Biochemist: The target is a type II toxin-antitoxin system mRNA interferase toxin of the RelE/StbE family, from Candidatus Nomurabacteria: MKIIPGKKFEKKVAKLPLVVQKALSSKLIIFVSNPFAVVLNNHQLHREKKQYRSINITADYRILYEQYDEDTVRLIDIDTHSNLY

The starting nanobody, numbered sequentially along its chain, is: QVQLVESGGGSVQAGGSLRLSCAASGQTSSIKVMGWFRQAPGKEREGVAALLLSGGVEYYADSVKGRFTVSLDNAKNTVYLQMNSLKPEDTALYYCAAPNERPILLPLMRDADYWGQGTQVTVSA

Co-folded model of the target and the binder:
Amino acid sequence: MKIIPGKKFEKKVAKLPLVVQKALSSKLIIFVSNPFAVVLNNHQLHREKKQYRSINITADYRILYEQYDEDTVRLIDIDTHSNLY
Amino acid sequence: QVQLVESGGGSVQAGGSLRLSCAASGQTSSIKVMGWFRQAPGKEREGVAALLLSGGVEYYADSVKGRFTVSLDNAKNTVYLQMNSLKPEDTALYYCAAPNERPILLPLMRDADYWGQGTQVTVSA
Repeated sequence: MKIIPGKKFEKKVAKLPLVVQKALSSKLIIFVSNPFAVVLNNHQLHREKKQYRSINITADYRILYEQYDEDTVRLIDIDTHSNLY
Repeated sequence: QVQLVESGGGSVQAGGSLRLSCAASGQTSSIKVMGWFRQAPGKEREGVAALLLSGGVEYYADSVKGRFTVSLDNAKNTVYLQMNSLKPEDTALYYCAAPNERPILLPLMRDADYWGQGTQVTVSA
């Protein structure tokens, strides 16, 4: 799997609490092995955001990502559920 | 405790290719991620590409996607950066780097704990 972190995603990760950064690392390891693992709650978004998928990082934090091709994902955004949806 | 040594830099014309190598030695068992950064004169150092040493995950900056490929020879503790379709804007000093601590899986982010001395890549028009 190839991961392309977007500039927006990278800037936001740099400002996250360390505990969220650690959770991000743990969930990305799971994501690479099994993108649809139950713990990730991987699902497509609706309406104007239907090109994106969401995965859970913590109880509150989510990643938005885009499946660019069969083996490549773009990481678009990371934020709390309320700020992303 | 960890030494990183880059090689493979040089001068090439636009459209050409180069392959950089980074050999890791010392107490390498704690290193989980290795990556490449670059710094052009007058610019901030930026992440280029990285990989998880256990395999399966590669990270690329958007500016090099589809042109650069990172890979690992685990038997030699060596990471490679294959650079194809080089452009003048790829001209920079390229550094190999590794963070000492987890949980960082996004090595395109800032400061790693171990750095090589750098190898110059120059791409002429």

Structural biologist: All structures and binding effects here are a model's plausible predictions, not measurements.

Biochemist: The first mutant combines p.Val57Phe in CDR2 with p.Leu105Phe in CDR3. What do the original residues touch?

Structural biologist: Val57 rests against target Ile3 and Val32, and Leu105 against target Leu28. The mutant is predicted to bind more weakly and has no reliable placement. Either ring may be too bulky.

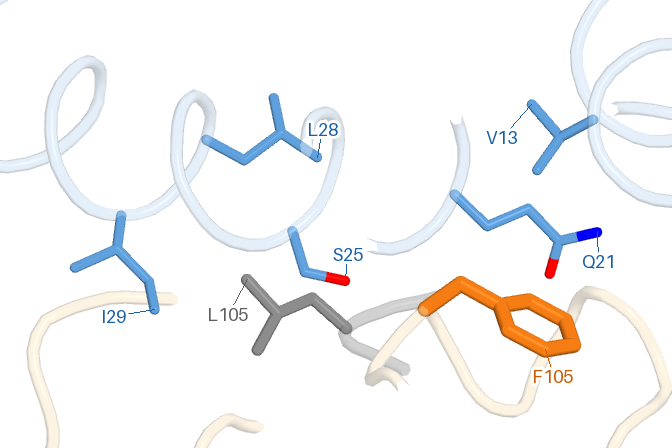
The p.Leu105Phe mutation near target Ser25, Leu28 and Ile29, with the old side chain gray, the new one orange and target residues blue. Only one of the repeated predictions is pictured each time, with dashes for its possible hydrogen bonds; the text goes by what most predictions agree on, which may be fewer bonds.

Biochemist: Back on the starting design, what about p.Pro103Ile with p.Leu108Ile in CDR3?

Structural biologist: Pro103 grazes target Gln21, Lys22 and Ser25, while Leu108 contacts target Pro5. This pair is inferior by the score, with an uncertain binding position. Branching beside the backbone could disturb the loop at either site.

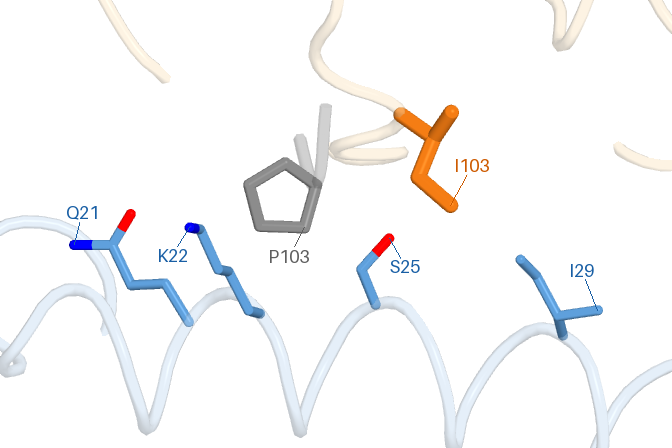
The p.Pro103Ile mutation with target Gln21, Lys22 and Ser25.

Biochemist: And p.Tyr59Val in CDR2?

Structural biologist: Tyr59 lies against target Ile3. Predicted binding is about unchanged. Val59 meets target Pro5 instead, and binder Val57 loses Ile3, so gains and losses may cancel. The starting design remains the template, our best so far.

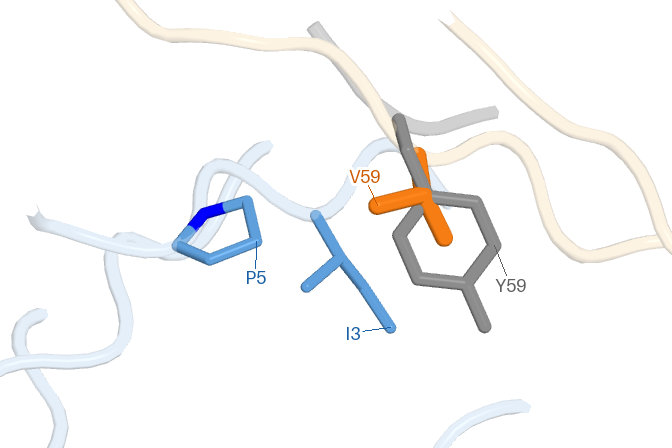
The p.Tyr59Val mutation with target Ile3 and Pro5.

Biochemist: How does p.Pro103Asn fare?

Structural biologist: It replaces the proline skimming target Gln21, Lys22 and Ser25. The mutant is predicted to bind more weakly, and the model cannot settle its position. Asparagine may fit poorly beside that helix or loosen the loop.

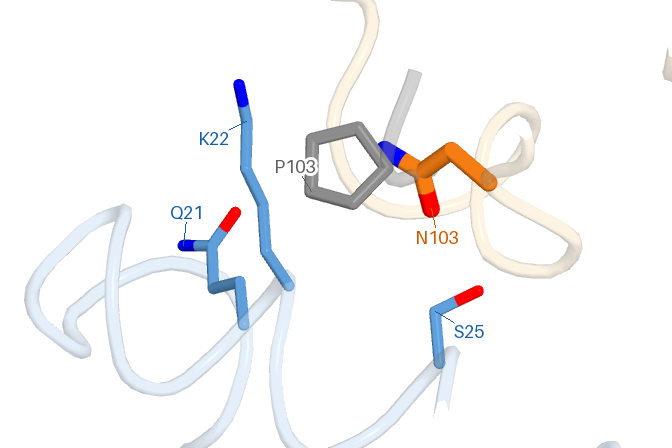
The p.Pro103Asn mutation with target Gln21, Lys22 and Ser25.

Biochemist: Suppose we pair p.Tyr59Lys with p.Leu106Gln in CDR3.

Structural biologist: Tyr59 contacts target Ile3, whereas Leu106 has no consistent partner. By the score, this is far inferior. No dependable complex emerges. A charge beside nonpolar Ile3 could be costly, but so could losing a leucine that may support the loop.

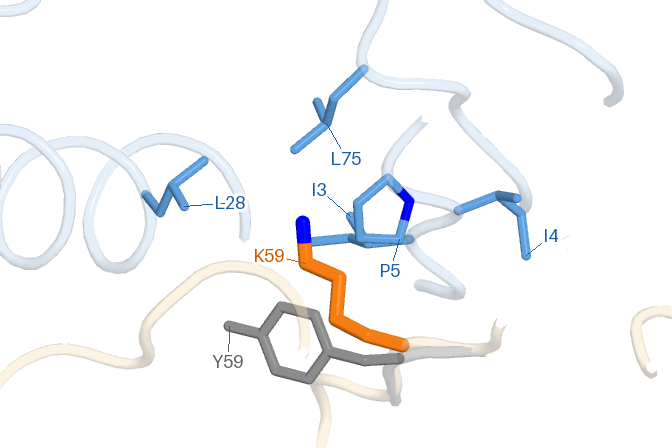
The p.Tyr59Lys mutation, overlaid on the earlier design's pose, with target Ile3, Ile4 and Pro5.

Biochemist: What happens with p.Pro103Asp and p.Leu106Gly?

Structural biologist: Pro103 only brushes the target's helix, and Leu106 makes no lasting contact. Predicted binding is much weaker, with no trustworthy arrangement. Removing a proline and adding a glycine may leave CDR3 too flexible, though the added charge is another suspect.

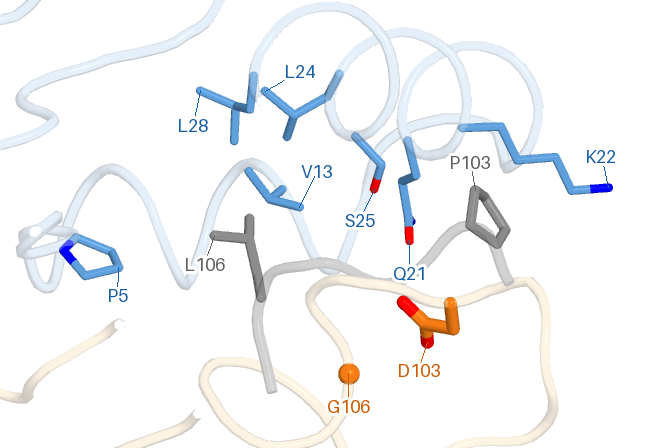
The p.Pro103Asp and p.Leu106Gly mutations with target Pro5, Val13, Gln21, Lys22 and Ser25.

Biochemist: Next comes p.Val57Ala with p.Tyr59Val.

Structural biologist: Both original residues touch target Ile3, and Val57 also reaches Val32. This mutant is predicted to bind much more tightly and becomes the template. Ala57 keeps Val32, while Val59 contacts Ile3 and Pro5. Binder Leu52 gains target Ile29 and binder Glu58 gains target Lys2, although binder Gly56 loses its backbone hydrogen bond to target Met1. Since p.Tyr59Val alone was neutral, the alanine seems needed, perhaps letting CDR2 settle closer.

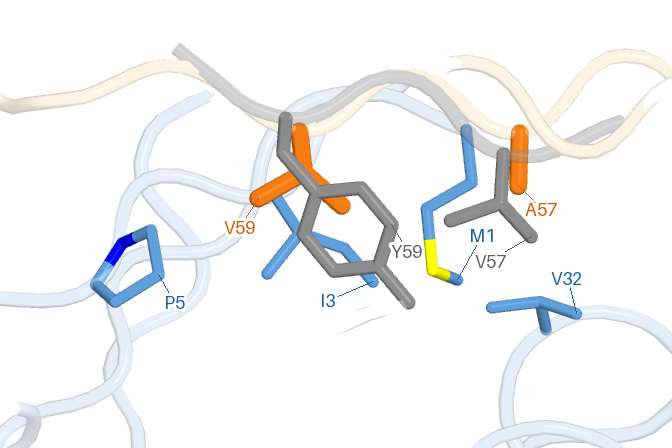
The p.Val57Ala and p.Tyr59Val mutations with target Met1, Ile3, Pro5 and Val32.

Biochemist: On that template, what does p.Arg102Lys do in CDR3?

Structural biologist: Arg102 lightly touches target Ser25 and Ile29. The mutant is about level by the score, so the template stays. Lys102 makes fuller contact with Ile29, probably through its hydrocarbon stem, without evident benefit.

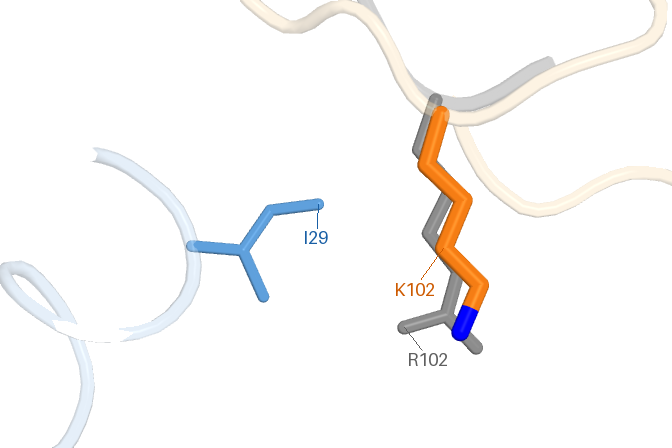
The p.Arg102Lys mutation with target Ile29.

Biochemist: And p.Gly56Ile in CDR2 together with p.Leu105Asn?

Structural biologist: Gly56 grazes target Met1, and Leu105 now nestles among target Phe9, Leu24 and Leu28. Much weaker binding is predicted, and the placement becomes unreliable. Asparagine suits that hydrophobic patch poorly, but isoleucine might also strain a turn that favors glycine.

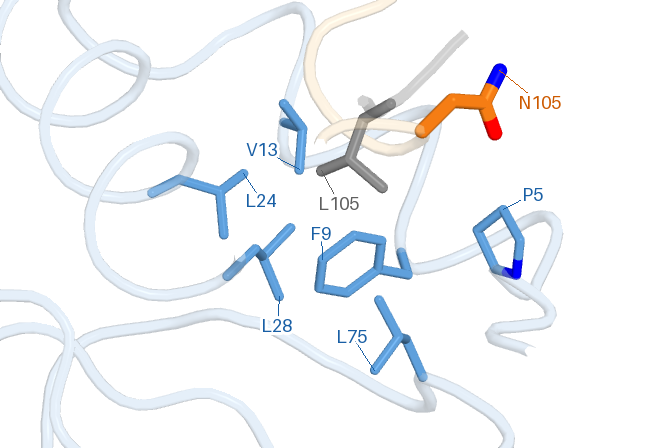
The p.Leu105Asn mutation with target Phe9, Leu24 and Leu28.

Biochemist: What about p.Ala57Trp?

Structural biologist: Ala57 sits against target Val32. The tryptophan mutant is far inferior by the score and finds no convincing position. Its large ring probably cannot fit where a methyl group does.

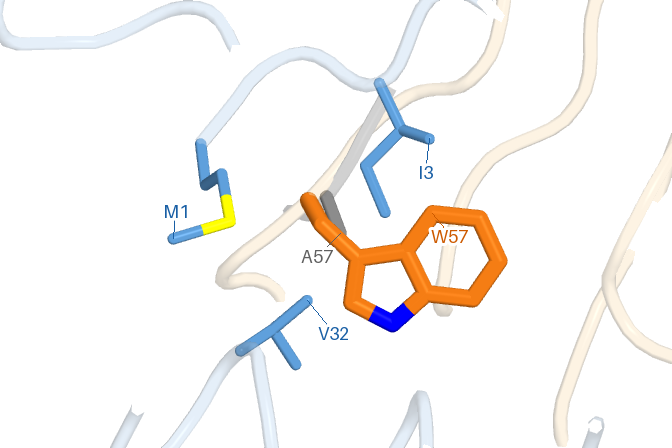
The p.Ala57Trp mutation with target Met1, Ile3 and Val32.

Biochemist: And its neighbor, with p.Glu58Ile?

Structural biologist: Glu58 forms backbone hydrogen bonds with target Met1 and Ile3 and lies against Lys2. This mutant is predicted to bind far more weakly, with no well-defined complex. Isoleucine could still make those backbone bonds, so the side chain likely matters, perhaps through its negative charge near Lys2.

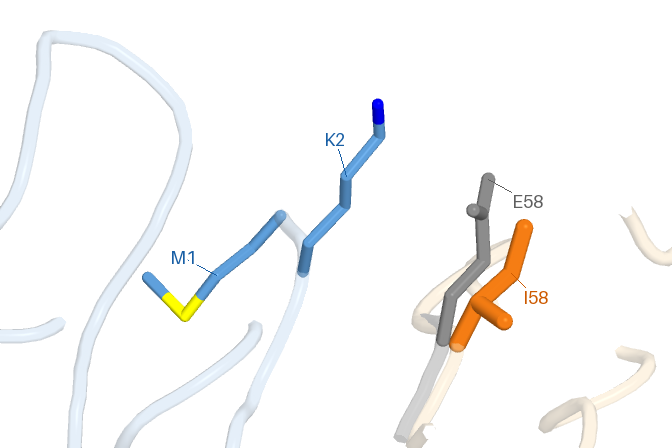
The p.Glu58Ile mutation with target Met1 and Lys2.

Biochemist: How does p.Val59Leu compare with the template?

Structural biologist: Val59 touches target Ile3 and Pro5. Leucine is inferior by the score. It keeps Ile3 but loses Pro5, while binder Pro103 gains a backbone hydrogen bond to target Ser25. Valine's shape may fit better, though tyrosine also missed Pro5 and matched valine earlier, so contacts explain this only partly.

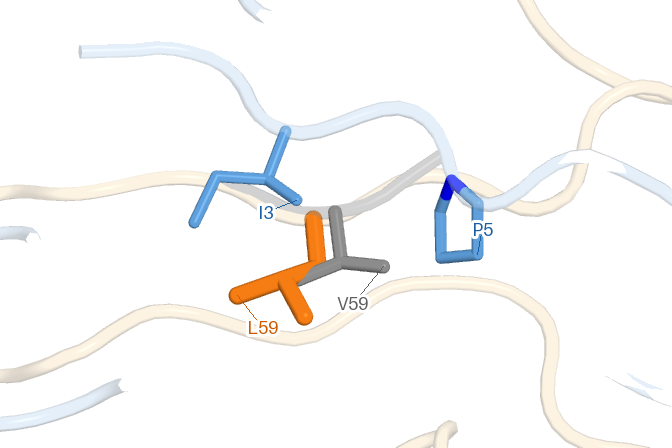
The p.Val59Leu mutation with target Ile3 and Pro5.

Biochemist: Now take p.Arg102Lys with p.Leu106Phe.

Structural biologist: Arg102 skims target Ser25 and Ile29, and Leu106 now skims target Glu10. The pair is predicted to bind far more tightly and becomes the template. Lys102 leans on Ile29, Phe106 brushes target Pro5 and Glu10, and binder Pro107 gains target Val13 and Ala14. Lysine alone changed little, so the phenylalanine appears necessary, possibly seating the neighboring proline against the helix.

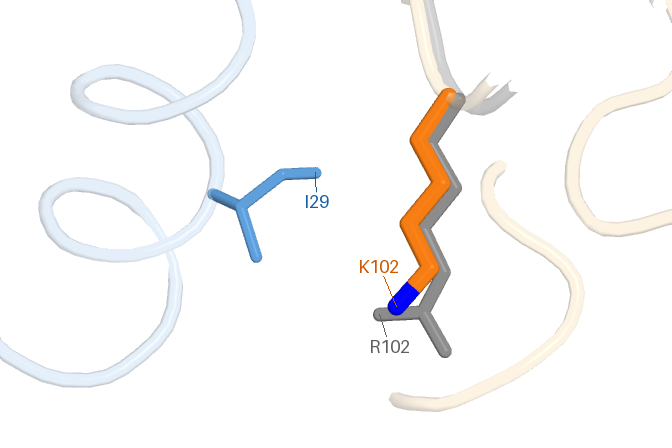
The p.Arg102Lys mutation with target Ile29.

Biochemist: From there, what about p.Lys102Tyr with p.Phe106Leu?

Structural biologist: Lys102 contacts target Ile29, while Phe106 lightly meets Pro5 and Glu10. Predicted binding is weaker. Tyr102 retains Ile29, but Leu106 only grazes Glu10, and binder Pro107 loses target Val13 and Ala14. That fits Phe106 positioning the loop, although tyrosine may share the blame.

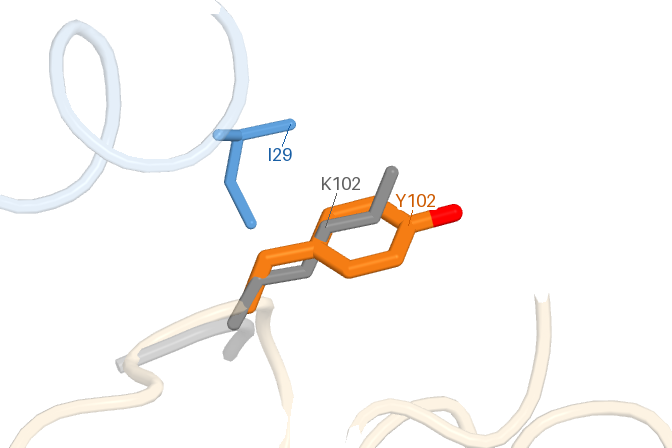
The p.Lys102Tyr mutation with target Ile29.

Biochemist: And p.Pro107Leu with p.Leu108Phe, further along CDR3?

Structural biologist: Pro107 rests on target Glu10, Val13 and Ala14, and Leu108 on Val13 and Gln21. By the score, the mutant is far inferior. Leu107 has no stable partner, and Phe108 just brushes Val13. Lost rigidity, added bulk or both may lift this segment off the target.

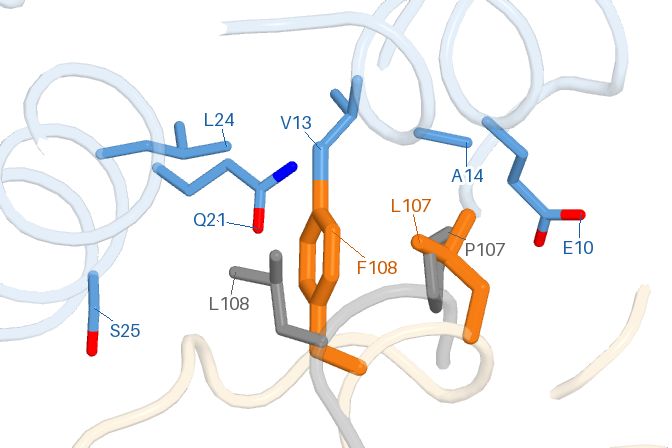
The p.Pro107Leu and p.Leu108Phe mutations with target Glu10, Val13, Ala14 and Gln21.

Biochemist: What does p.Pro103Ala do?

Structural biologist: In this template, Pro103 only grazes target Ser25. The mutant is predicted to bind more tightly, and we carry it forward. Ala103 makes the same light contact, so contacts don't explain the gain. A small residue may let the loop relax without the bulk or polarity of the earlier replacements.

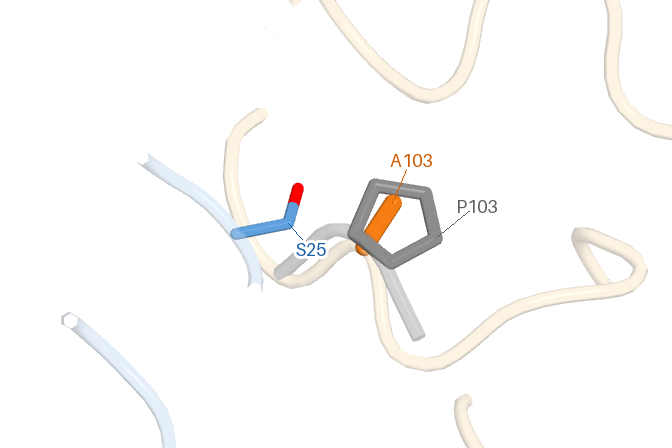
The p.Pro103Ala mutation with target Ser25.

Biochemist: And p.Ala57Ile with p.Lys102Arg?

Structural biologist: Ala57 touches target Val32, and Lys102 target Ile29. This combination is inferior by the score. Ile57 reaches both target residues, Arg102 keeps Ile29, and binder Gly56 regains its backbone bond to target Met1. However, binder Leu52 loses Ile29 and binder Glu58 loses target Lys2. This reverses the shifts seen when alanine arrived, suggesting that bulk at 57 displaces CDR2, though arginine may contribute.

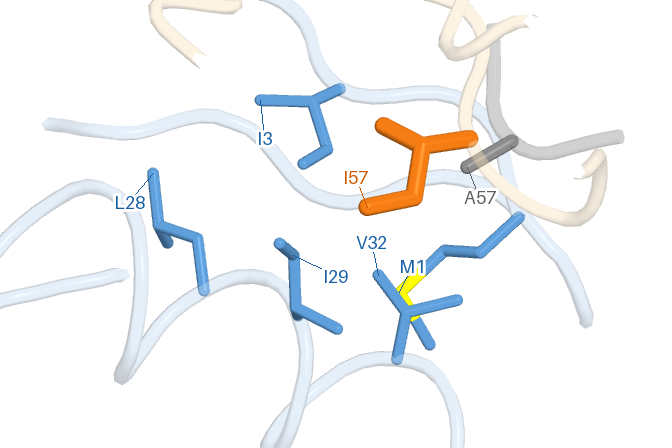
The p.Ala57Ile mutation with target Met1, Ile3, Ile29 and Val32.

Biochemist: Which design is best overall?

Structural biologist: The template carrying p.Val57Ala, p.Tyr59Val, p.Arg102Lys, p.Pro103Ala and p.Leu106Phe. It has a confidently modelled interface and is predicted to bind much more tightly than the start.

Its sequence is: QVQLVESGGGSVQAGGSLRLSCAASGQTSSIKVMGWFRQAPGKEREGVAALLLSGGAEVYADSVKGRFTVSLDNAKNTVYLQMNSLKPEDTALYYCAAPNEKAILFPLMRDADYWGQGTQVTVSA

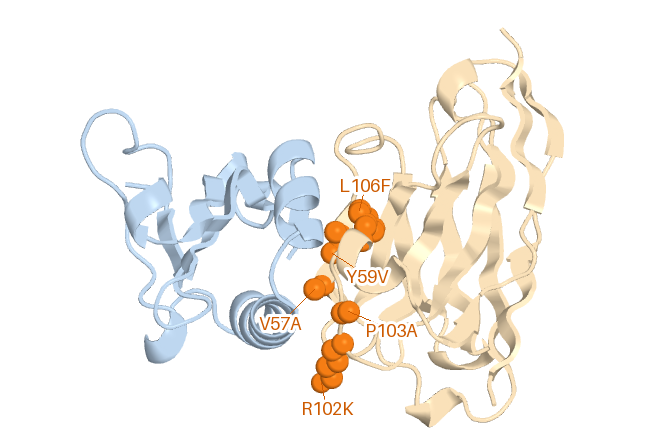
The whole final complex, with the target pale blue, the binder pale orange and side chains differing from the start as orange spheres.

Biochemist: So what does this target want from a binder?

Structural biologist: The predictions favor backbone pairing along its first strand, plus nonpolar contact with its helices. Binder Glu58 and Tyr60 hydrogen-bond to the backbone at target Met1 and Ile3, with Glu58's side chain beside Lys2. In the framework, Asp62 forms a salt bridge with target Arg74, and Lys65 hydrogen-bonds to target Tyr68, though these framework residues were never varied. Compact side chains suit binder positions 57 and 59: alanine against target Val32, and valine against Pro5.

On the helices, binder Leu52 and Lys102 meet target Ile29, and Leu105 covers Phe9, Leu24 and Leu28. Binder Pro107 and Leu108 share target Val13, apparently helped by an aromatic Phe106, which contacts target Pro5 in the final model. Alanine is preferred at binder position 103.

The predictions argue against bulk at 57, isoleucine at 58 and asparagine at 103. They also discourage polar residues at 59, 105 or 106 and larger ones at 107 or 108, although that evidence comes only from paired mutations.